A nanobody against a carrier domain-containing protein from Chlorobiaceae

The starting design is a 118-residue nanobody with no well-defined seat on its target, a carrier domain-containing protein from Chlorobiaceae, possibly represented here by a single domain. Every structure and every effect on binding described here is computed, not measured.

Target sequence: MASLSKDEIREQLLRYLDETFPLFDPEAPDDTPMTEHGVDSLGTTNIVVHLEQRYLIRIDDSEITRANLGSVGALANFLDAKLNA

Starting design: QVQLVESGGGLVQAGGSLRLSCVVSGSISSSDAVGWYRQAPGKQRELVAAIYAAGGTTYVDSVKGRFTISKDNAKKTVYLQMNSLKPEDTADYFCNLQRLDTEDNGVWGQGTQVTVSS

Folding the sequences together gives this model.
């Protein structure tokens, strides 16, 4: 069993995004595109570095996709899969 | 307060083995994750292997099949068994602890040097 539930992962992601991105709306639906939160390509790089360092994972360039990283829901699913693999 | 102390580094011939130890002192949580990083001169620090509280592991491709990360919870120690060492494994090796259930910053050890000679 993983040490973190998906709900806990989601809560951590929301705090990080809210603290890091001034336009982030933590009340928006989880499928809201990150671009609507003001996250550009530099912001995506920031997210990747954060996840790798915070959670001790490796994210390959091929995994940097909208399906994996393009919304809060996508990020939560992606991180849950990485931590529970 | 948590502190990490690495040991087990040294000089070894190519093809040889070393076992690194990372002893965790202080409070430890069941949600903690521990990783080994390495940094060669002039290069960025890179993740080598990580072990999670639930026992899951991850490895960088260049060490798969040669390195094994493990833990002994009773001794609060995380090990990196390094087999079939190559000169390109020469680096300072650091352990890092992340508290996955909090926002606290991760903790780094001081490092242990591994030198692999041909």
């Amino acid at each position: 069993m993983a040490s973190l539930s998906k709900d806990e992962i989601r809560e951590q992601l929301l705090r990080y995004l809210d603290e890091t991105f001034p336009l982030f709306d933590p009340e928006a639906p989880d499928d809201t595109p990150m671009t609507e939160h003001g996250v550009d390509s530099l912001g995506t790089t920031n997210i990747v570095v954060h996840l790798e360092q915070r959670y001790l994972i490796r994210i390959d360039d091929s995994e940097i996709t909208r399906a994996n990283l393009g919304s809060v829901g996508a990020l939560a699913n992606f991180l849950d899969a990485k931590l529970n693999a | 307060q948590v502190q990490l102390v690495e040991s087990g580094g040294g000089l070894v011939q190519a093809g040889g083995s070393l076992r690194l130890s990372c002893v965790v002192s202080g409070s430890i949580s069941s949600s903690d994750a521990v990783g080994w990083y390495r940094q060669a001169p002039g290069k960025q620090r890179e993740l080598v292997a990580a072990i999670y509280a639930a026992g899951g592991t991850t490895y960088v491709d260049s060490v798969k099949g040669r390195f094994t990360i493990s833990k002994d919870n009773a001794k609060k120690t995380v090990y990196l068994q390094m087999n079939s060492l190559k000169p390109e494994d020469t680096a300072d090796y650091f352990c890092n602890l992340q508290r996955l259930d909090t926002e606290d910053n991760g903790v780094w050890g001081q490092g242990t040097q591994v030198t692999v000679s041909s």

Residues are numbered sequentially along each chain, not by an antibody scheme. Each variant is made from, and compared with, the working design, meaning the best so far.

The predicted change in binding for V34N+G35D+N96R is a decrease. These swaps add polarity and charge to CDR1 and the base of CDR3. Neither design has a dependable pose, so contacts cannot explain the loss.

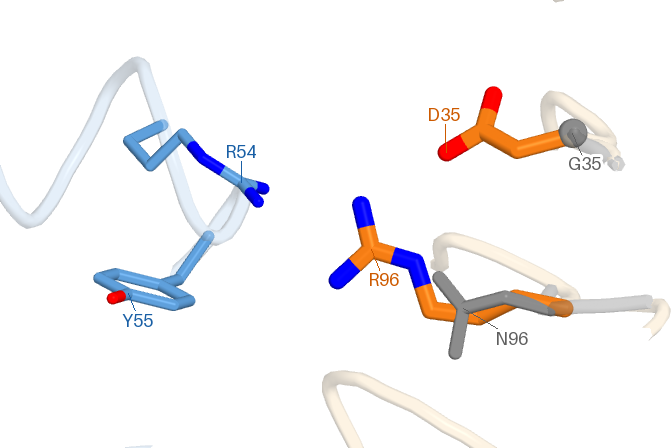
N96R and G35D near target Arg54 and Tyr55, with the old binder overlaid on the new pose, old side chains gray, new ones orange and target residues blue. Only one of the repeated predictions is pictured each time, with dashes for its possible hydrogen bonds; only those that persist from model to model count as bonds in the text.

With A50I+Y52M in place, the binder is expected to bind worse. CDR2 gains a branched side chain and trades an aromatic ring for a flexible thioether, and its placement remains uncertain.

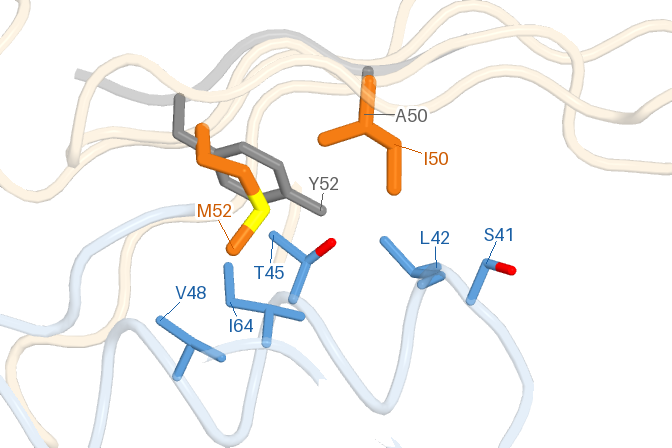
Y52M and A50I near target Ser41, Leu42 and Thr45, with the old binder overlaid on the new pose.

With A33V+L100D+D101Y, predicted affinity falls. CDR1 gains bulk, while CDR3 has its acid moved back one position and a tyrosine added. There is still no reliable interface to interpret.

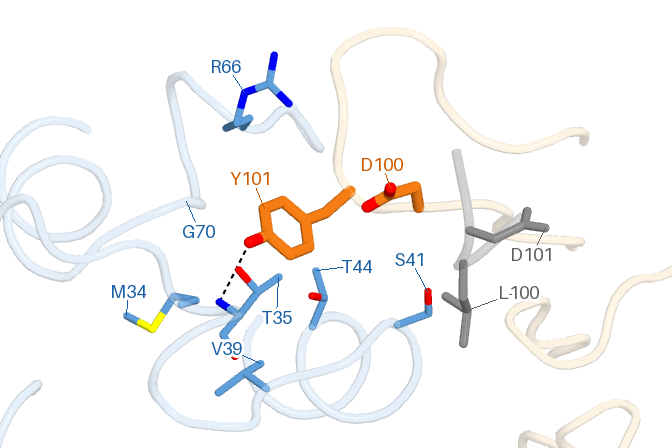
D101Y and L100D near target Met34, Val39 and Arg66, with the old binder overlaid on the new pose.

For Y52D+A54N+T102S, the computed change is again a decrease. CDR2 becomes more polar and CDR3 loses a methyl group, without the binder settling on a site.

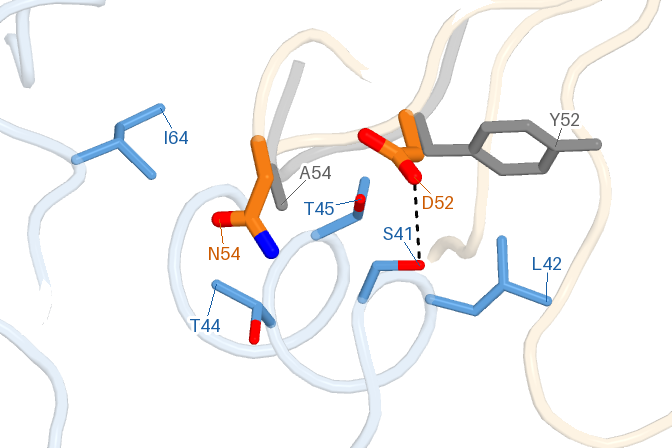
Y52D and A54N near target Ser41, Leu42 and Ile64, with the old binder overlaid on the new pose.

Carrying A54G+Q98R+D101T, the binder is predicted to bind worse. A more flexible CDR2 and a more positive CDR3 leave the pose unresolved, and the starting sequence remains the working design.

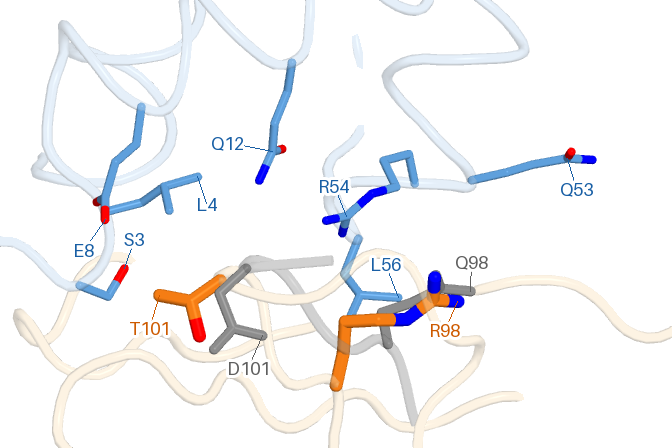
Q98R and D101T near target Leu4, Gln12, Arg54 and Leu56.

With A53G+D101A, predicted affinity rises, and this becomes the working design. A credible pose appears, with CDR3 against target Arg15 and Arg54. Yet binder Gly53 makes no consistent contact, and Ala101 only grazes target Leu4, Gln12 and Arg54. The smaller residues may remove an obstacle or let the loops adopt a better shape, though neither swap can be credited alone.

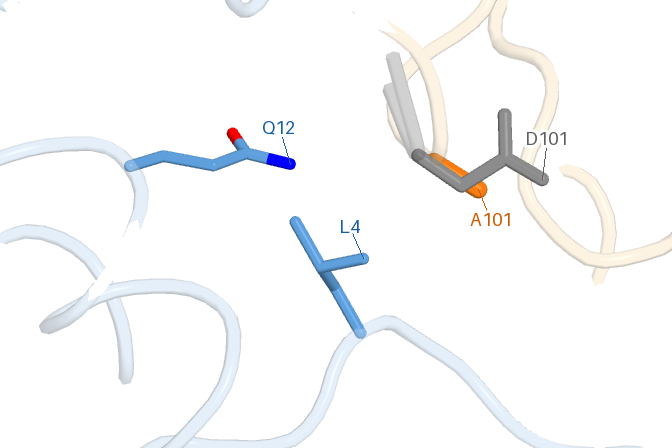
D101A beside target Leu4 and Gln12.

The modelled change for E103D is essentially none, and the swap is not kept. Binder Glu103 lies against target Arg15 and forms a salt bridge with it, but also sits near the like-charged target Glu19. The shorter aspartate keeps the bridge and gives up both the packing and the close approach to Glu19, effects that may cancel.

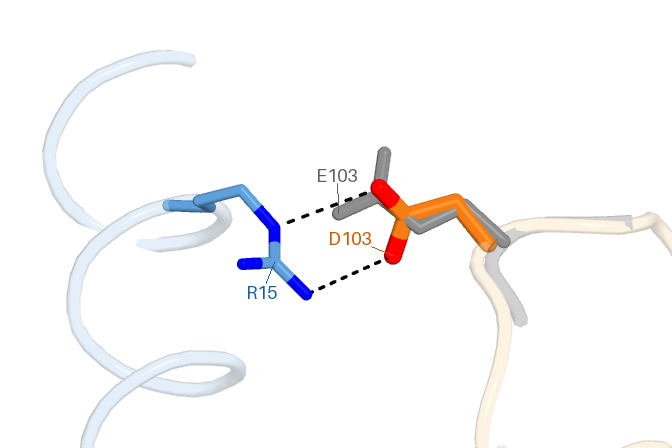
E103D beside target Arg15.

With A54S+R99Y+E103D in place, the binder is expected to bind better, and all three swaps are carried forward. Binder Ser54 rests against target Met1, which alanine only brushed. Binder Tyr99 retains arginine's main-chain hydrogen bond to target Arg54, and binder Asp103 still pairs with target Arg15. Elsewhere, binder Ala50 and Leu100 gain packing against target Leu56 and Leu4, respectively. Since E103D alone is neutral, the benefit probably involves one or both of its companions.

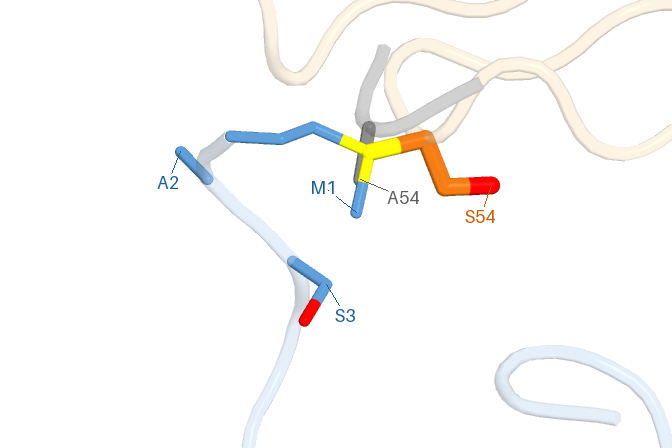
A54S beside target Met1, Ala2 and Ser3.

With N96Y, computed affinity rises, and the swap joins the working design. At the base of CDR3, asparagine scarcely reaches target Leu56, whereas tyrosine packs against it. A broad aromatic ring suits an exposed leucine, which likely explains the gain. The surrounding interface also shifts: binder Ser54 leaves target Met1 to hydrogen-bond with the backbone of target Leu83, and binder Thr58 meets target Ile57 and Arg58, while framework residues Tyr37 and Leu47 lose some packing.

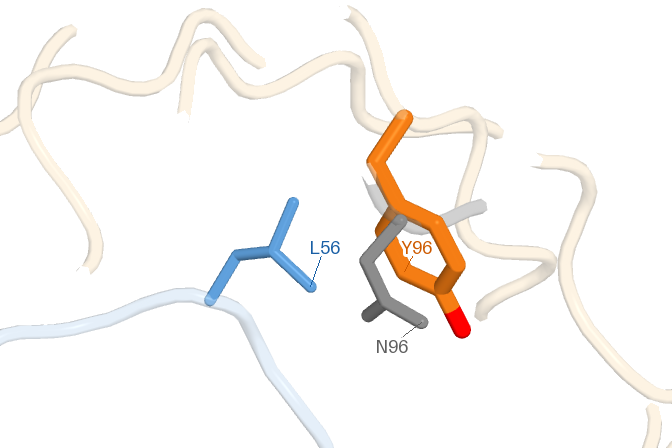
N96Y beside target Leu56.

The predicted effect of S30T+G35A is a decrease in binding. These CDR1 positions only skim target Ser3 and Leu56, respectively, both before and after. Binder Ala50, however, loses its packing against target Leu56, so an added methyl group may disturb the fit nearby.

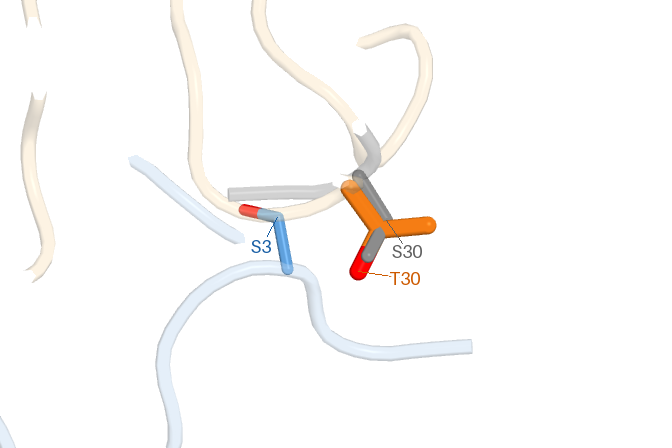
S30T beside target Ser3.

With Q98R+A101S in place, the binder is expected to bind about as well, and the working design stands. Binder Gln98 hydrogen-bonds to the backbone of target Gln53 and Arg54 and touches target Leu56. Arginine drops the Gln53 bond and adds packing against Arg54, at the price of bringing two positive charges together. Binder Ser101 stays as peripheral as alanine. Binder Asp103 gains a salt bridge to target Arg15 while binder Tyr99 loses its main-chain bond, so the trades appear to balance.

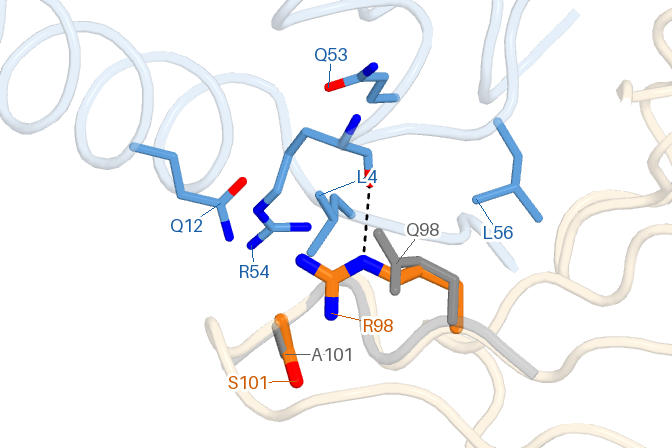
Q98R and A101S near target Gln12, Gln53, Arg54 and Leu56.

With Y52R, predicted affinity falls. In CDR2, arginine preserves tyrosine's hydrogen bond to the backbone of target Leu56 and its contact with target Leu83, but no longer packs against Leu56. New polar contacts elsewhere do not make up the difference, which suggests that nonpolar cover of this leucine matters more. Binder Tyr52 stays.

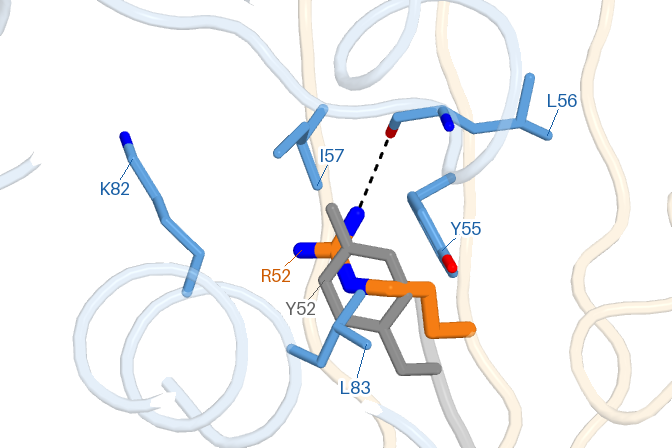
Y52R near target Tyr55, Leu56, Lys82 and Leu83.

For S31T+G56S+T58N, the computed change in binding is an increase, giving a new working design. In CDR1, Thr31 sits against target Ser3, which serine hardly reached. In CDR2, Ser56 hydrogen-bonds to the backbone of target Ala85, where glycine had no lasting contact, and Asn58 exchanges packing on target Ile57 and Arg58 for a bond to the backbone of target Lys82. Small polar side chains plausibly suit the accessible main chain at the target's C-terminal end, although the individual contributions are not separated.

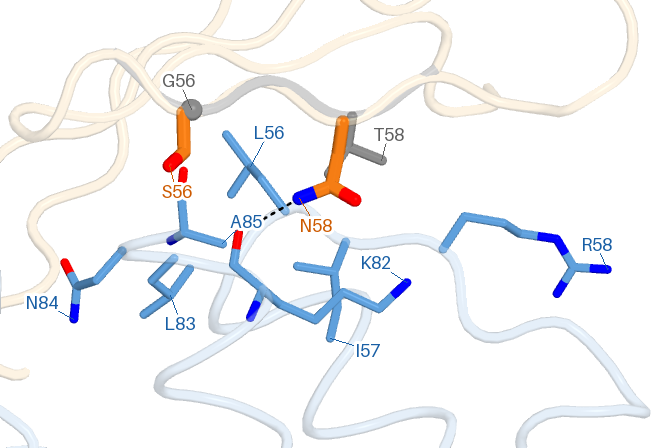
T58N and G56S near target Ile57, Arg58, Lys82 and Ala85.

With S30P+A50D+L100V in place, the binder is predicted to bind far worse and loses its defined pose. Binder Ala50 had packed against target Leu56, where a carboxylate would be costly to bury. Binder Leu100 had lain against target Tyr55, which valine may not reach, and proline constrains CDR1 near the target's N-terminus. Any of these could contribute.

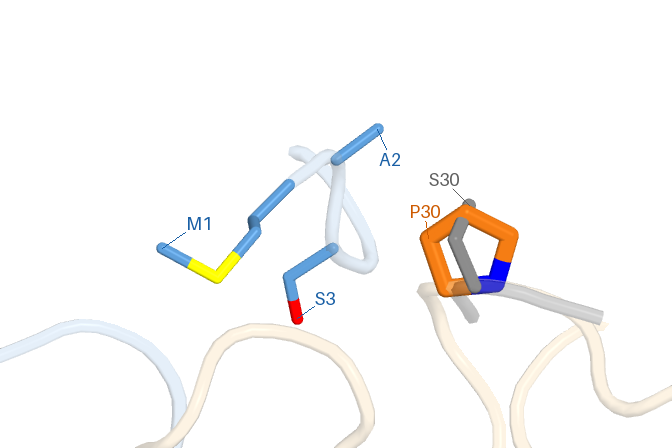
S30P near target Met1, Ala2 and Ser3, with the variant overlaid on the earlier pose.

With T31D+S54N, modelled affinity falls. Binder Asp31 loses threonine's packing against target Ser3, and binder Asn54 lies against target Met1 and Ala2 instead of bonding to the backbone of target Leu83. The bond from binder Ser56 to target Ala85 also goes. These losses apparently outweigh the salt bridges that binder Asp103 gains with target Arg15 and Arg54.

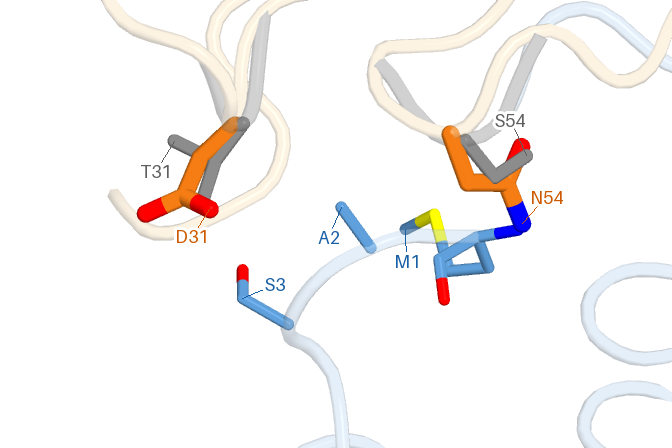
S54N and T31D near target Met1, Ala2 and Ser3, with the old binder overlaid on the new pose.

The predicted change for Q98K+Y99N+N105P is an increase, and all three CDR3 swaps enter the working design. Binder Lys98 gives up glutamine's bonds to the target backbone and packs against target Arg54 and Leu56, despite the arginine's like charge. Binder Asn99 loses the main-chain bond to Arg54, and position 105 has no regular contact as asparagine or proline. These local changes do not readily explain the gain. The loop may instead be better arranged, since binder Leu100 now reaches target Leu83 and binder Asp103 bridges target Arg15 and Arg54.

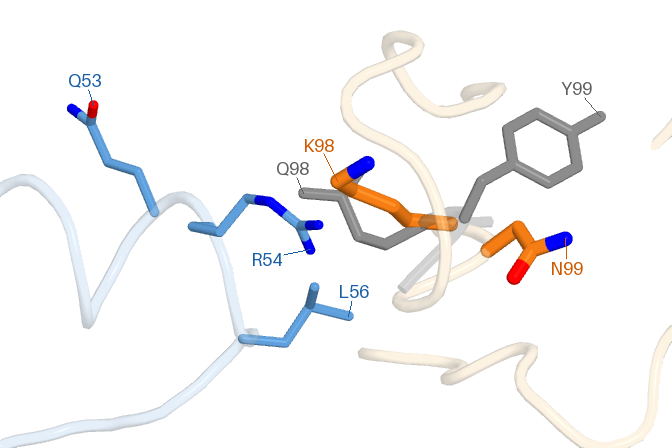
Q98K and Y99N near target Gln53, Arg54 and Leu56.

Carrying G35D+S54G+K98A, the binder is expected to bind far worse, and no trustworthy pose remains. The swaps put a charge near target Leu56, remove the hydroxyl that could bond to target Leu83, and cut back the side chain lying over target Arg54 and Leu56. Their shares of the damage are unknown.

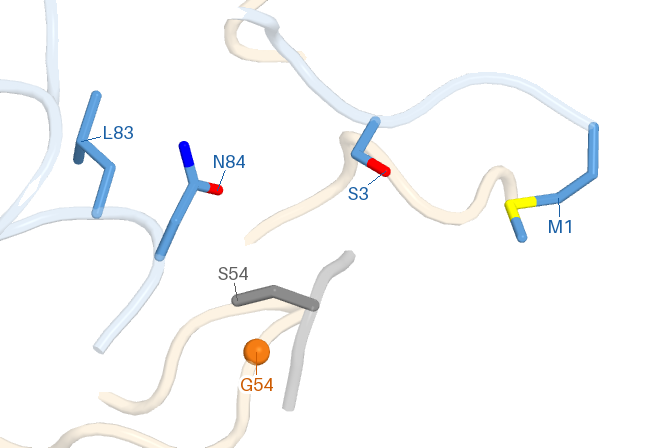
S54G near target Met1, Ser3, Leu83 and Asn84.

With L100F+T102I, predicted affinity falls steeply. Both CDR3 positions keep their main-chain hydrogen bonds, and phenylalanine adds target Leu4 and Leu56 to leucine's partners, Tyr55 and Leu83. Binder Ala50 loses its packing against target Leu56, perhaps because the added bulk shifts the binder, but the contacts do not account for so large a drop.

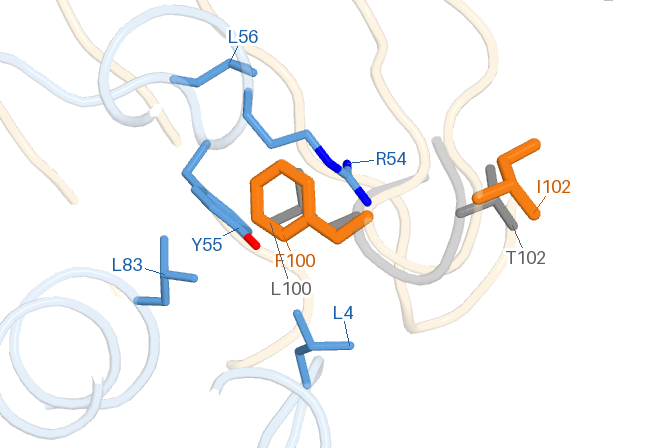
L100F and T102I near target Leu4, Arg54, Tyr55, Leu56 and Leu83.

For G35M+Y52W+D103E, the computed change is a large decrease, and the pose becomes uncertain. Glutamate and aspartate performed alike at binder position 103 in an earlier background, so crowding of target Leu56 and Leu83 by the new methionine, the tryptophan or both is the likelier cause.

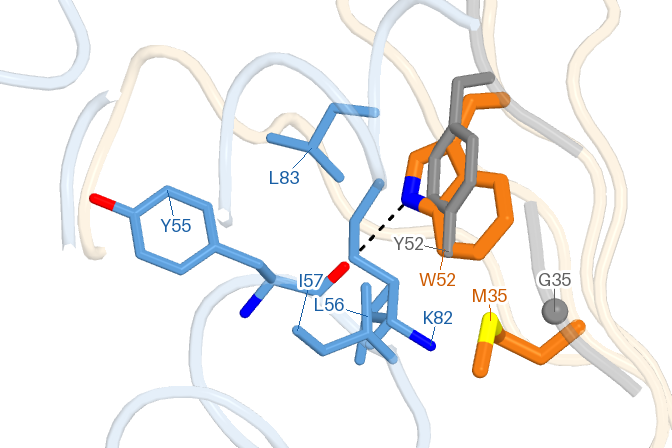
Y52W and G35M near target Tyr55, Leu56, Ile57 and Leu83.

The best design overall is the one completed by Q98K+Y99N+N105P. It carries S31T+A53G+A54S+G56S+T58N+N96Y+Q98K+R99N+D101A+E103D+N105P relative to the start, has a confidently modelled interface, and is predicted to bind far better.

Final design: QVQLVESGGGLVQAGGSLRLSCVVSGSISSTDAVGWYRQAPGKQRELVAAIYGSGSTNYVDSVKGRFTISKDNAKKTVYLQMNSLKPEDTADYFCYLKNLATDDPGVWGQGTQVTVSS

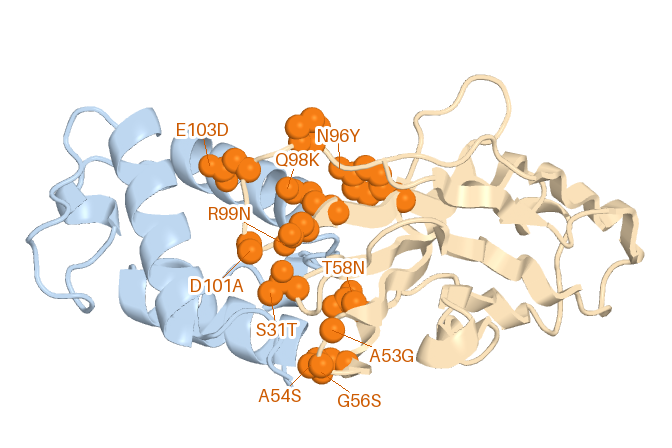
The whole final complex, with the target pale blue, the binder pale orange and side chains that differ from the start shown as orange spheres.

The predictions favor a binder that surrounds target Leu56 with well-fitted nonpolar surface, supplied here by Ala50, Tyr96 and the side chain of Lys98. Binder Tyr52 and Leu100 cover target Leu83, with Leu100 also meeting target Tyr55, while framework Leu47 and Val60 rest on target Ile57 and Arg58. The tyrosines at binder positions 52 and 96 have the clearest support, because single swaps isolate them.

Around this center, the predictions favor small polar residues: binder Ser54, Ser56 and Asn58 bond to the target backbone at Leu83, Ala85 and, in the final model, Arg58, and binder Thr31 touches target Ser3. CDR3 offers main-chain hydrogen bonds from positions 100 and 102 to target Arg54, and an acid at 103 for target Arg15 and Arg54. Small residues at binder positions 53 and 101 accompany the emergence of a defined pose.

The predictions disfavor arginine at binder position 52 and, on the evidence of combined swaps only, anything larger than glycine at 35, an acid at 50, and replacement of Ser54 or Leu100. Extra contacts alone are a poor guide, since variants that add them while loosening the packing on target Leu56 or the bonds to the target's C-terminal backbone can be predicted to bind worse.